The target was FliT, a bacterial chaperone for flagellar proteins, and the binder was a 79-residue minibinder. The structures, contacts and rankings described here were all computed; no effect has been tested in the laboratory, and each remains a model's prediction.

Target sequence: MSLVLQRIQETREALVKALAERDWGSIAELDLACRACMEDVLNEASVDEDALRSNLEELLHVYRQLLETAMAERQAIVDEMQHLQQAQNAAKVYHLFG

Starting design: QKKRIVARYSRFDFPQIRLDYRMIIIEAFLKVLSDEDGDSEETKAILKGLFKIDEAMREKMEEEEEKAEEEEEEEEEDA

Backbone model:
């Protein structure tokens, strides 16, 4: 088994763990590690293409989950901010008339 | 409460654009692996180009983060 393929697999497993914990700082570092691994694959003269394809497909699936989770969390924060602003605006109007 | 929500929002160190770009690179890699064309040199050049663009984006994002930190300090001083 190629060392670079083992690193990709280990990095993918670490990403799944970090996502479960919502540890975005670790995810950012792991993303840089993933890029480094993919660059190393380009420098390898011989890599099992079937194994590489399988690892990349699994990695892509994890990245889709990362993106969906990040989008959902950002939207929840945006929604919360909008509700607070609406409540503040209503309170301001009430004080003007009360 | 507004400060707590803003603090939560700014804790995302991992922008959505970075995730999108990583997926584009992975998809390009998979497409190259599926291509039965025999020109592996052209294939590697395309992938290297994508990695160079990604590196340039990371450097630009680091510049923007440094700039945002400077602006945040100025806003705190004014407030």
């Amino acid at each position: 088994m190629s060392l670079v393929l083992q690193r990709i697999q280990e990095t993918r497993e670490a990403l799944v763990k970090a996502l479960a914990e919502r540890d975005w700082g670790s995810i950012a570092e792991l993303d840089l590690a993933c890029r480094a691994c993919m660059e190393d694959v380009l420098n390898e003269a011989s890599v099992d293409e079937d194994a590489l394809r399988s690892n990349l497909e699994e990695l892509l699936h994890v990245y889709r989950q990362l993106l969906e989770t990040a989008m959902a969390e950002r939207q929840a924060i945006v929604d919360e901010m909008q509700h607070l602003q609406q409540a503040q605006n209503a309170a301001k109007v009430y004080h003007l008339f009360g | 409460q507004k400060k707590r929500i803003v603090a939560r929002y700014s804790r995302f160190d991992f922008p959505q654009i970075r995730l999108d770009y990583r997926m584009i690179i992975i998809e390009a890699f998979l497409k190259v692996l599926s291509d039965e064309d025999g020109d592996s040199e052209e294939t590697k050049a395309i992938l290297k180009g994508l990695f160079k663009i990604d590196e340039a984006m990371r450097e630009k994002m680091e510049e923007e983060e440094e700039k945002a930190e400077e602006e945040e300090e100025e806003e705190e001083e004014d407030a």

In the starting model, the binder's long first helix supplied most of the interface. Near its beginning, I5, R8, Y9 and F12 lay along the target's I77, E80 and M81, with F12 also reaching W24. Further along, L19, M23, I26, F29 and L30 met a largely nonpolar stretch including L56, L60, Y63 and L67. The second helix added F51, against the target's R35, M38, E39 and L42, and D54, in a salt bridge with R35.

The first variant carried P15R and F51N. In helix 1, P15 had only grazed the target's R74, while F51 in helix 2 had rested on R35, M38, E39 and L42. The pair brought a predicted gain and became the current lead. R15 now lay against W24, whereas N51 kept only light contact with F51's old neighbours, and the D54 salt bridge to R35 was lost. The longer arginine probably helped by reaching W24, but the two swaps were not separated.

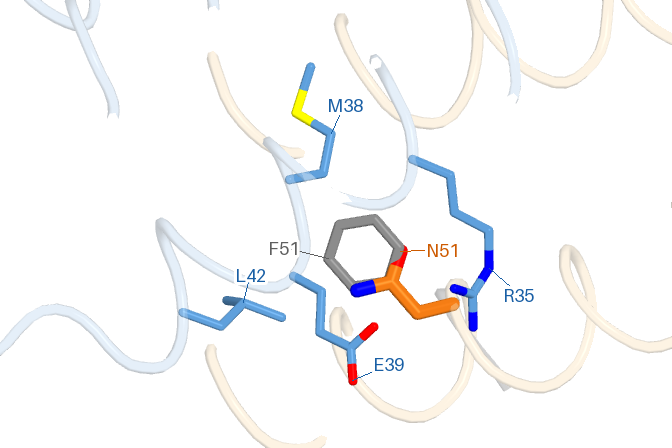
F51N in helix 2, with the old side chain gray, the new one orange and target residues R35, M38, E39 and L42 blue. Each close-up shows one of several predicted models, with close polar atoms joined by dashes; the text counts only contacts that most of the models share.

The next variant combined four helix 1 swaps: Q16K, R18P, E27T and L33M. In the lead, Q16 touched the target's L67 and M71, R18 touched D31, E27 touched L60, and L33 sat on L52 and R53. The variant was far inferior by the score, and the lead stood. The model placed the complex too uncertainly for its contacts to be read. Proline fits poorly inside a helix, so R18P may have contributed, though the other swaps cannot be excluded.

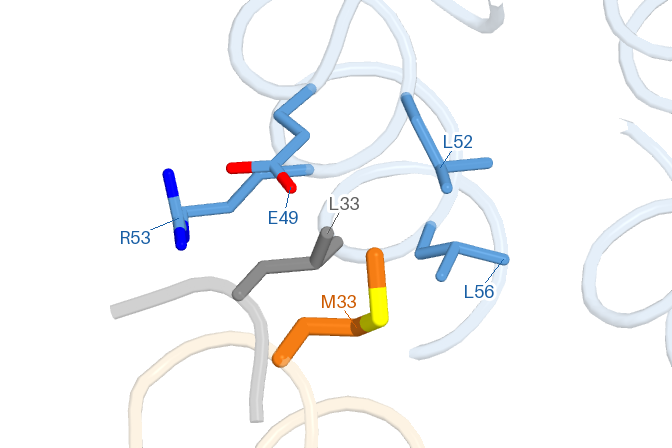
L33M in helix 1, shown with target residues E49, L52, R53 and L56.

R15E and E27P were then tried together on the same lead. R15 had been lying against the target's W24, and E27 against L60. Predicted affinity was much lower, so neither swap was kept. Again there was no dependable placement from which to read new contacts. A proline at position 27 could have disturbed the helix, but R15E also reversed a charge, and the trial cannot divide the loss between them.

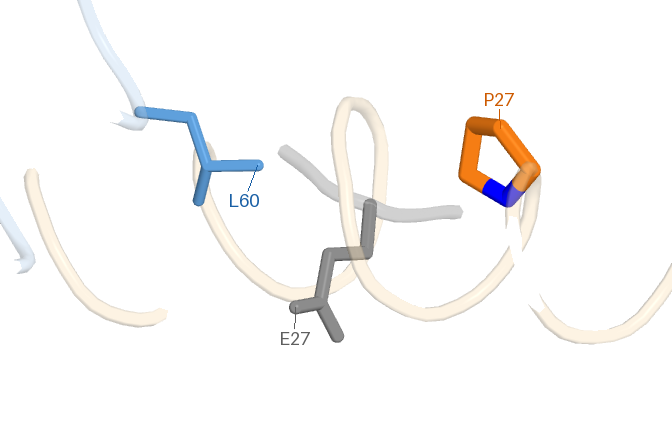
E27P, laid onto the earlier design's pose, beside target residue L60.

M23F was a single swap in the middle of helix 1, where M23 touched the target's L60, Y63, R64 and L67. The score was essentially unchanged, and methionine stayed in the lead. F23 met the same four residues, and K2 gained a hydrogen bond to Q88, while Q16 lost L67, R18 lost D31 and F29 lost L56. Both side chains are large and nonpolar, which probably explains why this pocket accepted either.

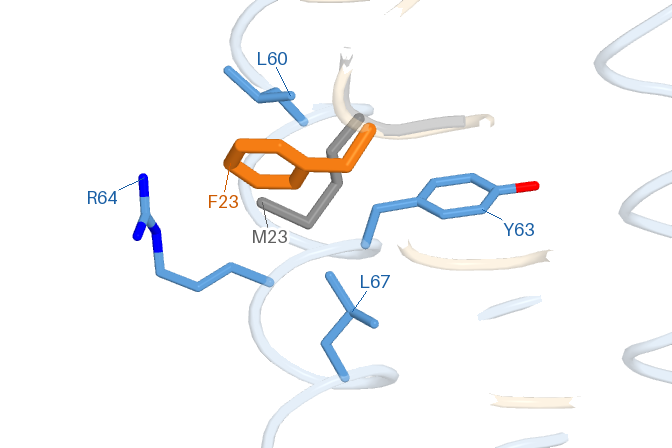
M23F in helix 1, with target residues L60, Y63, R64 and L67.

Q16I, also alone, replaced a polar side chain that had touched the target's L67 and M71. The variant was superior by the score, and I16 entered the current lead. Isoleucine kept both contacts and added A70 and R74, although R18 lost its contact with D31. A nonpolar side chain likely suited L67, A70 and M71 better than glutamine's polar one.

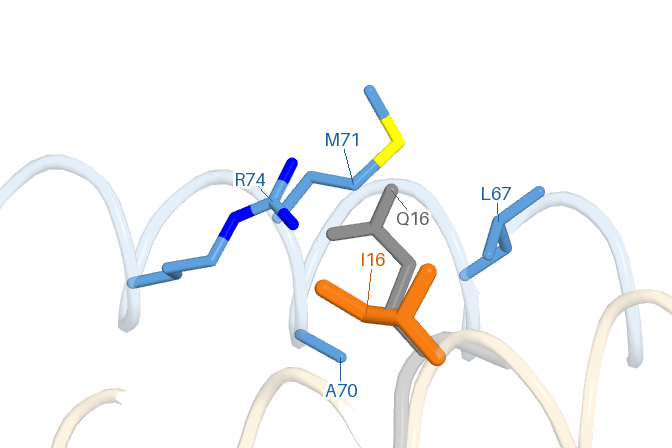
Q16I in helix 1, with target residues L67, A70, M71 and R74.

The following variant joined I25V to S34K. I25 had rested on the target's M38, while S34, at the end of helix 1, had no steady contact. The modelled interaction was about as strong as before, and the lead was unchanged. V25 met M38 only lightly, as expected of a smaller side chain, and K34 still found no steady partner.

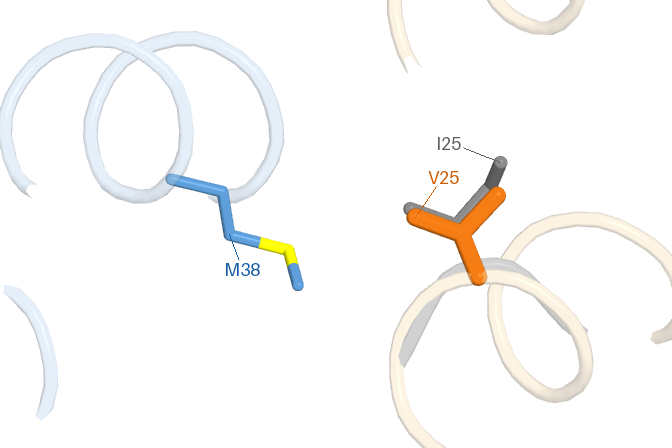
I25V in helix 1, facing target residue M38.

Four swaps came next: Y9E, I16E, M23Y and N51T. Y9 had touched the target's R74 and V78; I16 had covered L67, A70, M71 and R74; M23 had met L60, Y63, R64 and L67; and N51 had only light contacts. The result was a large predicted loss, and all four were dropped. E9 and E16 each formed a salt bridge with R74, and E16's side chain also bonded to the backbone of M71, but its contact with L67 was gone. Y23 kept its old neighbours, T51 had no steady ones, and D13 lost its salt bridge to R74. Placing a charge at position 16, among nonpolar residues, may have cost more than the new bonds returned, though the swaps were not tested apart.

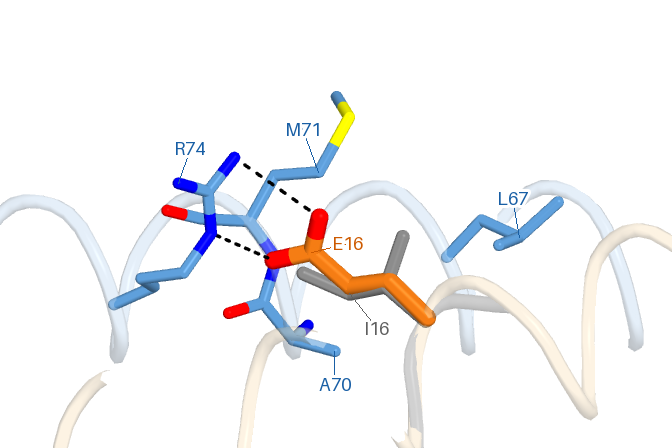
I16E in helix 1, with target residues L67, A70, M71 and R74.

L19W and N51M were paired in the next variant. L19 had sat against the target's Y63, L66 and L67, and N51 had brushed R35, M38, E39 and L42. Predicted affinity was level with the lead's, and neither swap was adopted. W19 still met Y63 but exchanged L66 and L67 for W24, I27, D31 and A70. M51 rested on R35, M38 and E39, with a hydrogen bond from its backbone to R35. Elsewhere, F12 lost R74 and E55 lost R35, so the new contacts may have been offset by those given up.

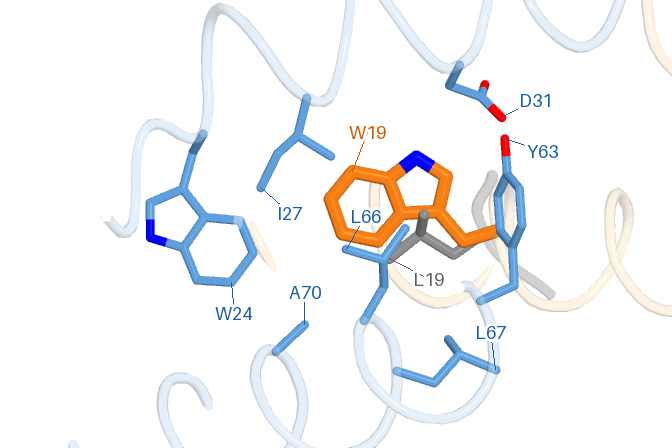
L19W in helix 1, with target residues W24, I27, D31, Y63, L66, L67 and A70.

R18V tested position 18 alone. The arginine had only light contact with the target's A28 and D31. No real change in the score followed, and R18 remained. V18 kept just a slight touch on D31. With so little contact to begin with, losing the charge probably mattered little here.

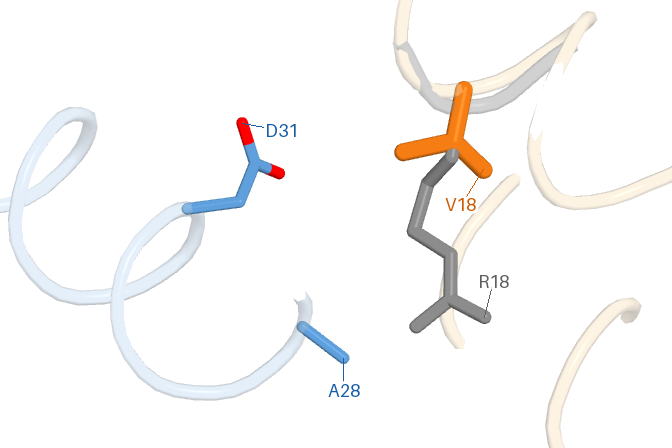
R18V in helix 1, near target residues A28 and D31.

S34R and R58M were then combined. S34 had no steady partner, while R58 in helix 2 rested on the target's L32 and sat close to the like-charged R35. The score held steady, and the lead was retained. R34 gained a salt bridge with E57, M58 stayed on L32 without the nearby like charge, and R18 picked up contacts with A28. The contacts do not show why these apparent improvements failed to raise the score.

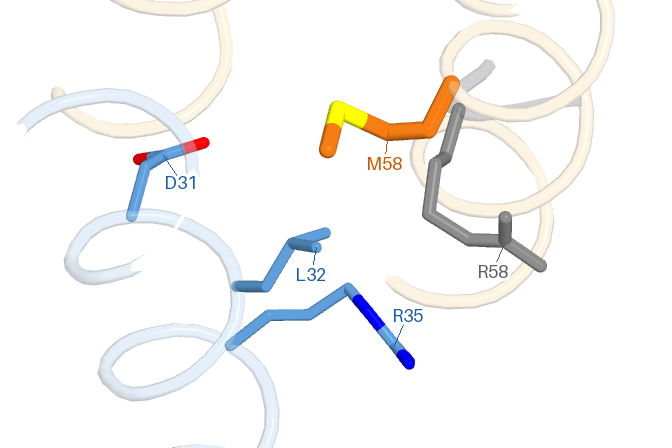
R58M in helix 2, with target residues D31, L32 and R35.

Another helix 1 set comprised R8Q, D20K, M23I and L30I. R8 had touched the target's I77 and formed a salt bridge with E80; D20 had grazed L67; M23 had met L60, Y63, R64 and L67; and L30 had lain on R53, L56 and E57. Taken together, they left predicted affinity about where it was, and none was carried forward. Q8 lost the salt bridge and much of its contact with I77. K20 rested on L67, I23 kept all four of its predecessor's neighbours, I30 added L60, and E27 gained a salt bridge with R64. Gains and losses may have balanced, but the trial could not show which swaps mattered.

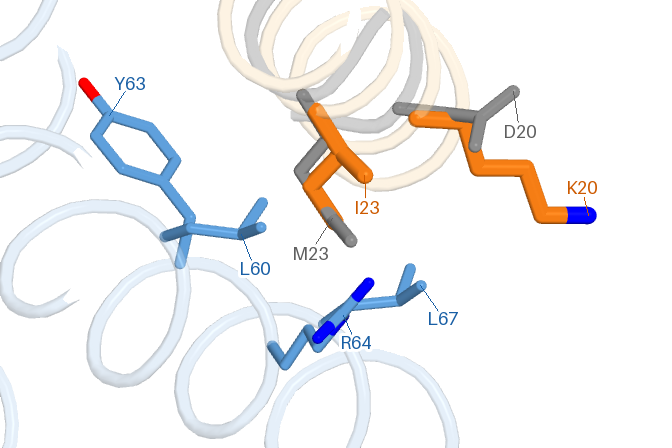
M23I and D20K in helix 1, with target residues L60, Y63, R64 and L67.

D20K and M23I returned in the next variant, now with I5L and N51L. I5 had touched the target's M81, and N51 had only brushed R35, M38, E39 and L42; D20 and M23 sat as before. This combination was superior by the score, and all four swaps joined the lead. L5 now met I77, E80 and M81, while L51 lay against R35 and E39, with a backbone hydrogen bond to R35. K20, I23 and the E27 salt bridge to R64 appeared as in the previous variant. Fuller contact from the nonpolar side chains at 5 and 51 may have helped, but neither was isolated.

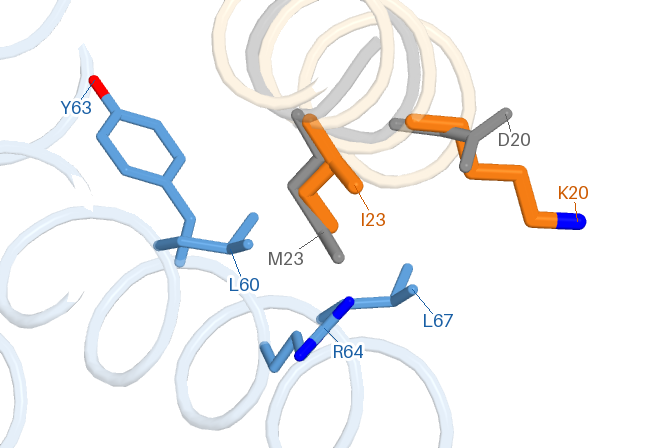
M23I and D20K, here combined with I5L and N51L, with target residues L60, Y63, R64 and L67.

R8Q was next made alone on the new lead, where R8 touched the target's I77 and paired with E80. The score barely moved, and arginine was kept. Q8 retained only light contact with I77, and the backbone hydrogen bond from L33 to R53 disappeared. Glutamine has no charge to pair with E80, yet the model assigned little cost to that loss.

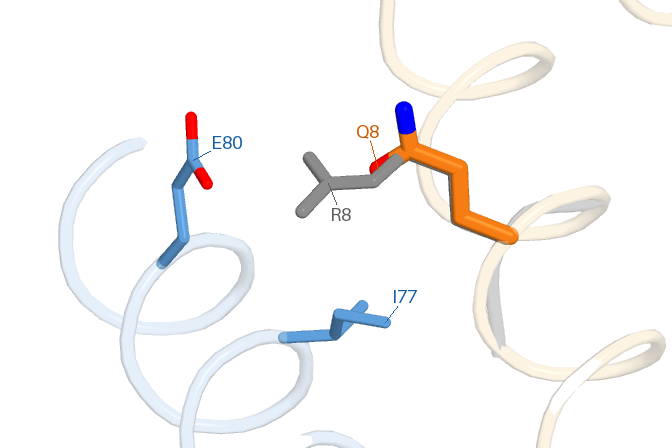
R8Q in helix 1, with target residues I77 and E80.

Q1V and R22V formed the next pair. Q1 had no steady contact, whereas R22 made a salt bridge with the target's D31, bonded through its side chain to D31's backbone, and touched R35 and Y63. The modelled interaction was weaker, and the lead stayed as it was. V1 only skimmed L84, while V22 kept Y63 alone. Losing the positive charge opposite D31 is the likeliest cause, although R18 formed a salt bridge with D31 in its place and Q1V was also present.

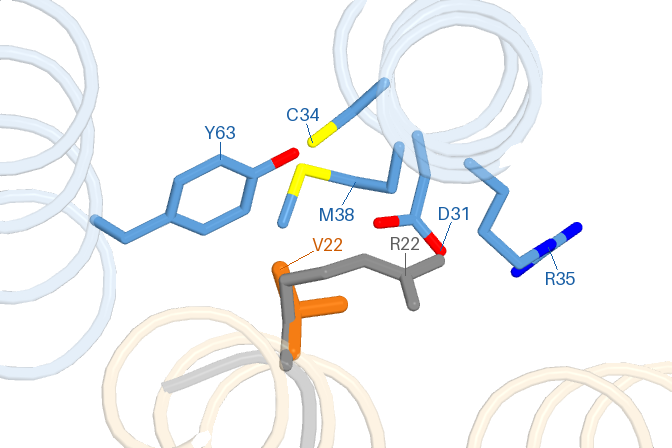
R22V in helix 1, with target residues D31, C34, R35, M38 and Y63.

K2Y, R15K, L51W and R58M were then tested together. K2 had grazed the target's L84, R15 lay on W24, L51 touched R35 and E39 while its backbone bonded to R35, and R58 rested on L32. The outcome was a predicted loss, and all four were set aside. Y2 met M81 and L84, K15 stayed on W24, and W51 touched R35, M38 and E39 without the backbone bond, while M58 had no steady contact. The contacts do not reveal which swap was responsible.

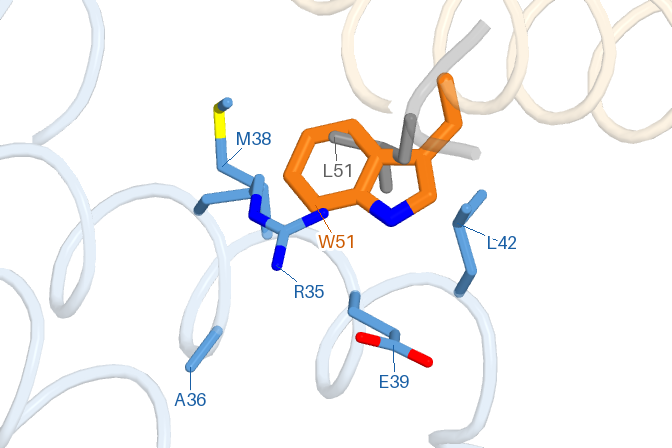
L51W in helix 2, with target residues R35, A36, M38, E39 and L42.

The next variant paired I26L with E55R. I26 had been surrounded by the target's M38, L56, L59, L60 and Y63, while E55 touched R35 and formed a salt bridge with it. Predicted affinity was higher, and both swaps entered the lead. L26 kept every neighbour except L56. R55 stayed near R35 despite the like charge, but formed a salt bridge with E39. R58 also gained a salt bridge with D31 and a side-chain bond to the backbone of A28. These new charge pairs may explain the gain, though the two swaps were not separated.

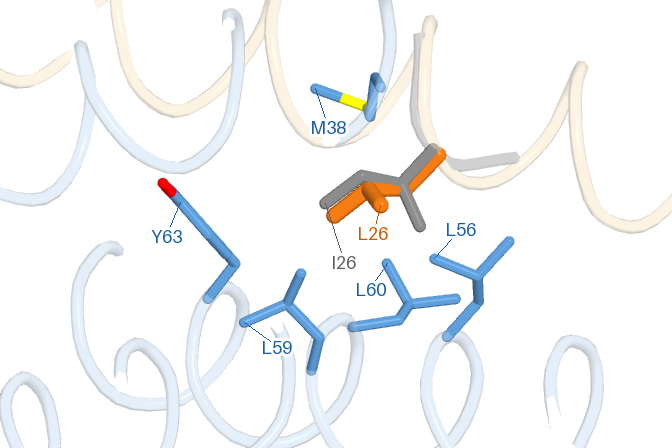
I26L in helix 1, with target residues M38, L56, L59, L60 and Y63.

This was the best design overall, ranked far above the starting one by the model. It carried I5L, P15R, Q16I, D20K, M23I, I26L, F51L and E55R.

Final design: QKKRLVARYSRFDFRIIRLKYRIIILEAFLKVLSDEDGDSEETKAILKGLLKIDRAMREKMEEEEEKAEEEEEEEEEDA

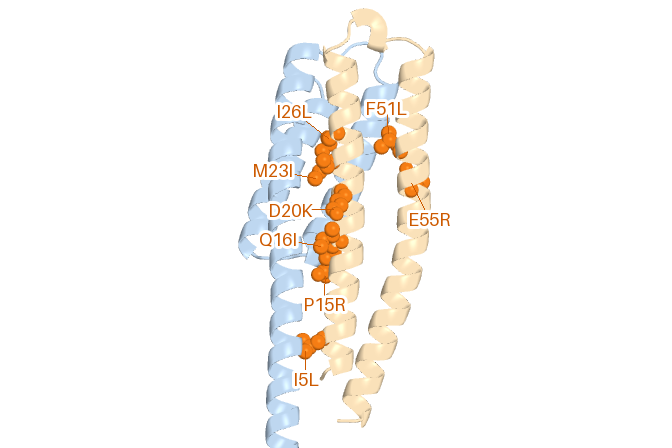
The whole final complex, with the target pale blue, the binder pale orange and the side chains that differ from the start as orange spheres.

Taken together, the predictions favored a nonpolar face on helix 1 against this target. Position 16 gave the clearest lesson: isoleucine alone improved the score beside L67, A70 and M71, while variants with lysine or glutamate there fell far behind, always with other swaps present. Position 23 wanted a sizeable nonpolar side chain but was not particular about its shape, and leucine served at 5, 19 and 26. Around this face, the predictions favored positive charge where the target offers acids: R22 opposite D31, and probably R55 near E39. R15 suited W24, though its benefit was never isolated. The salt bridge from R8 to E80 appeared dispensable, as did the arginine at 18. At position 51, leucine belonged to a successful combination and tryptophan to a poorer one, so a moderate nonpolar side chain seems the safer choice. The predictions advised against proline within helix 1 and acidic residues facing its nonpolar neighbours, with the caution that these swaps were only ever tried in company.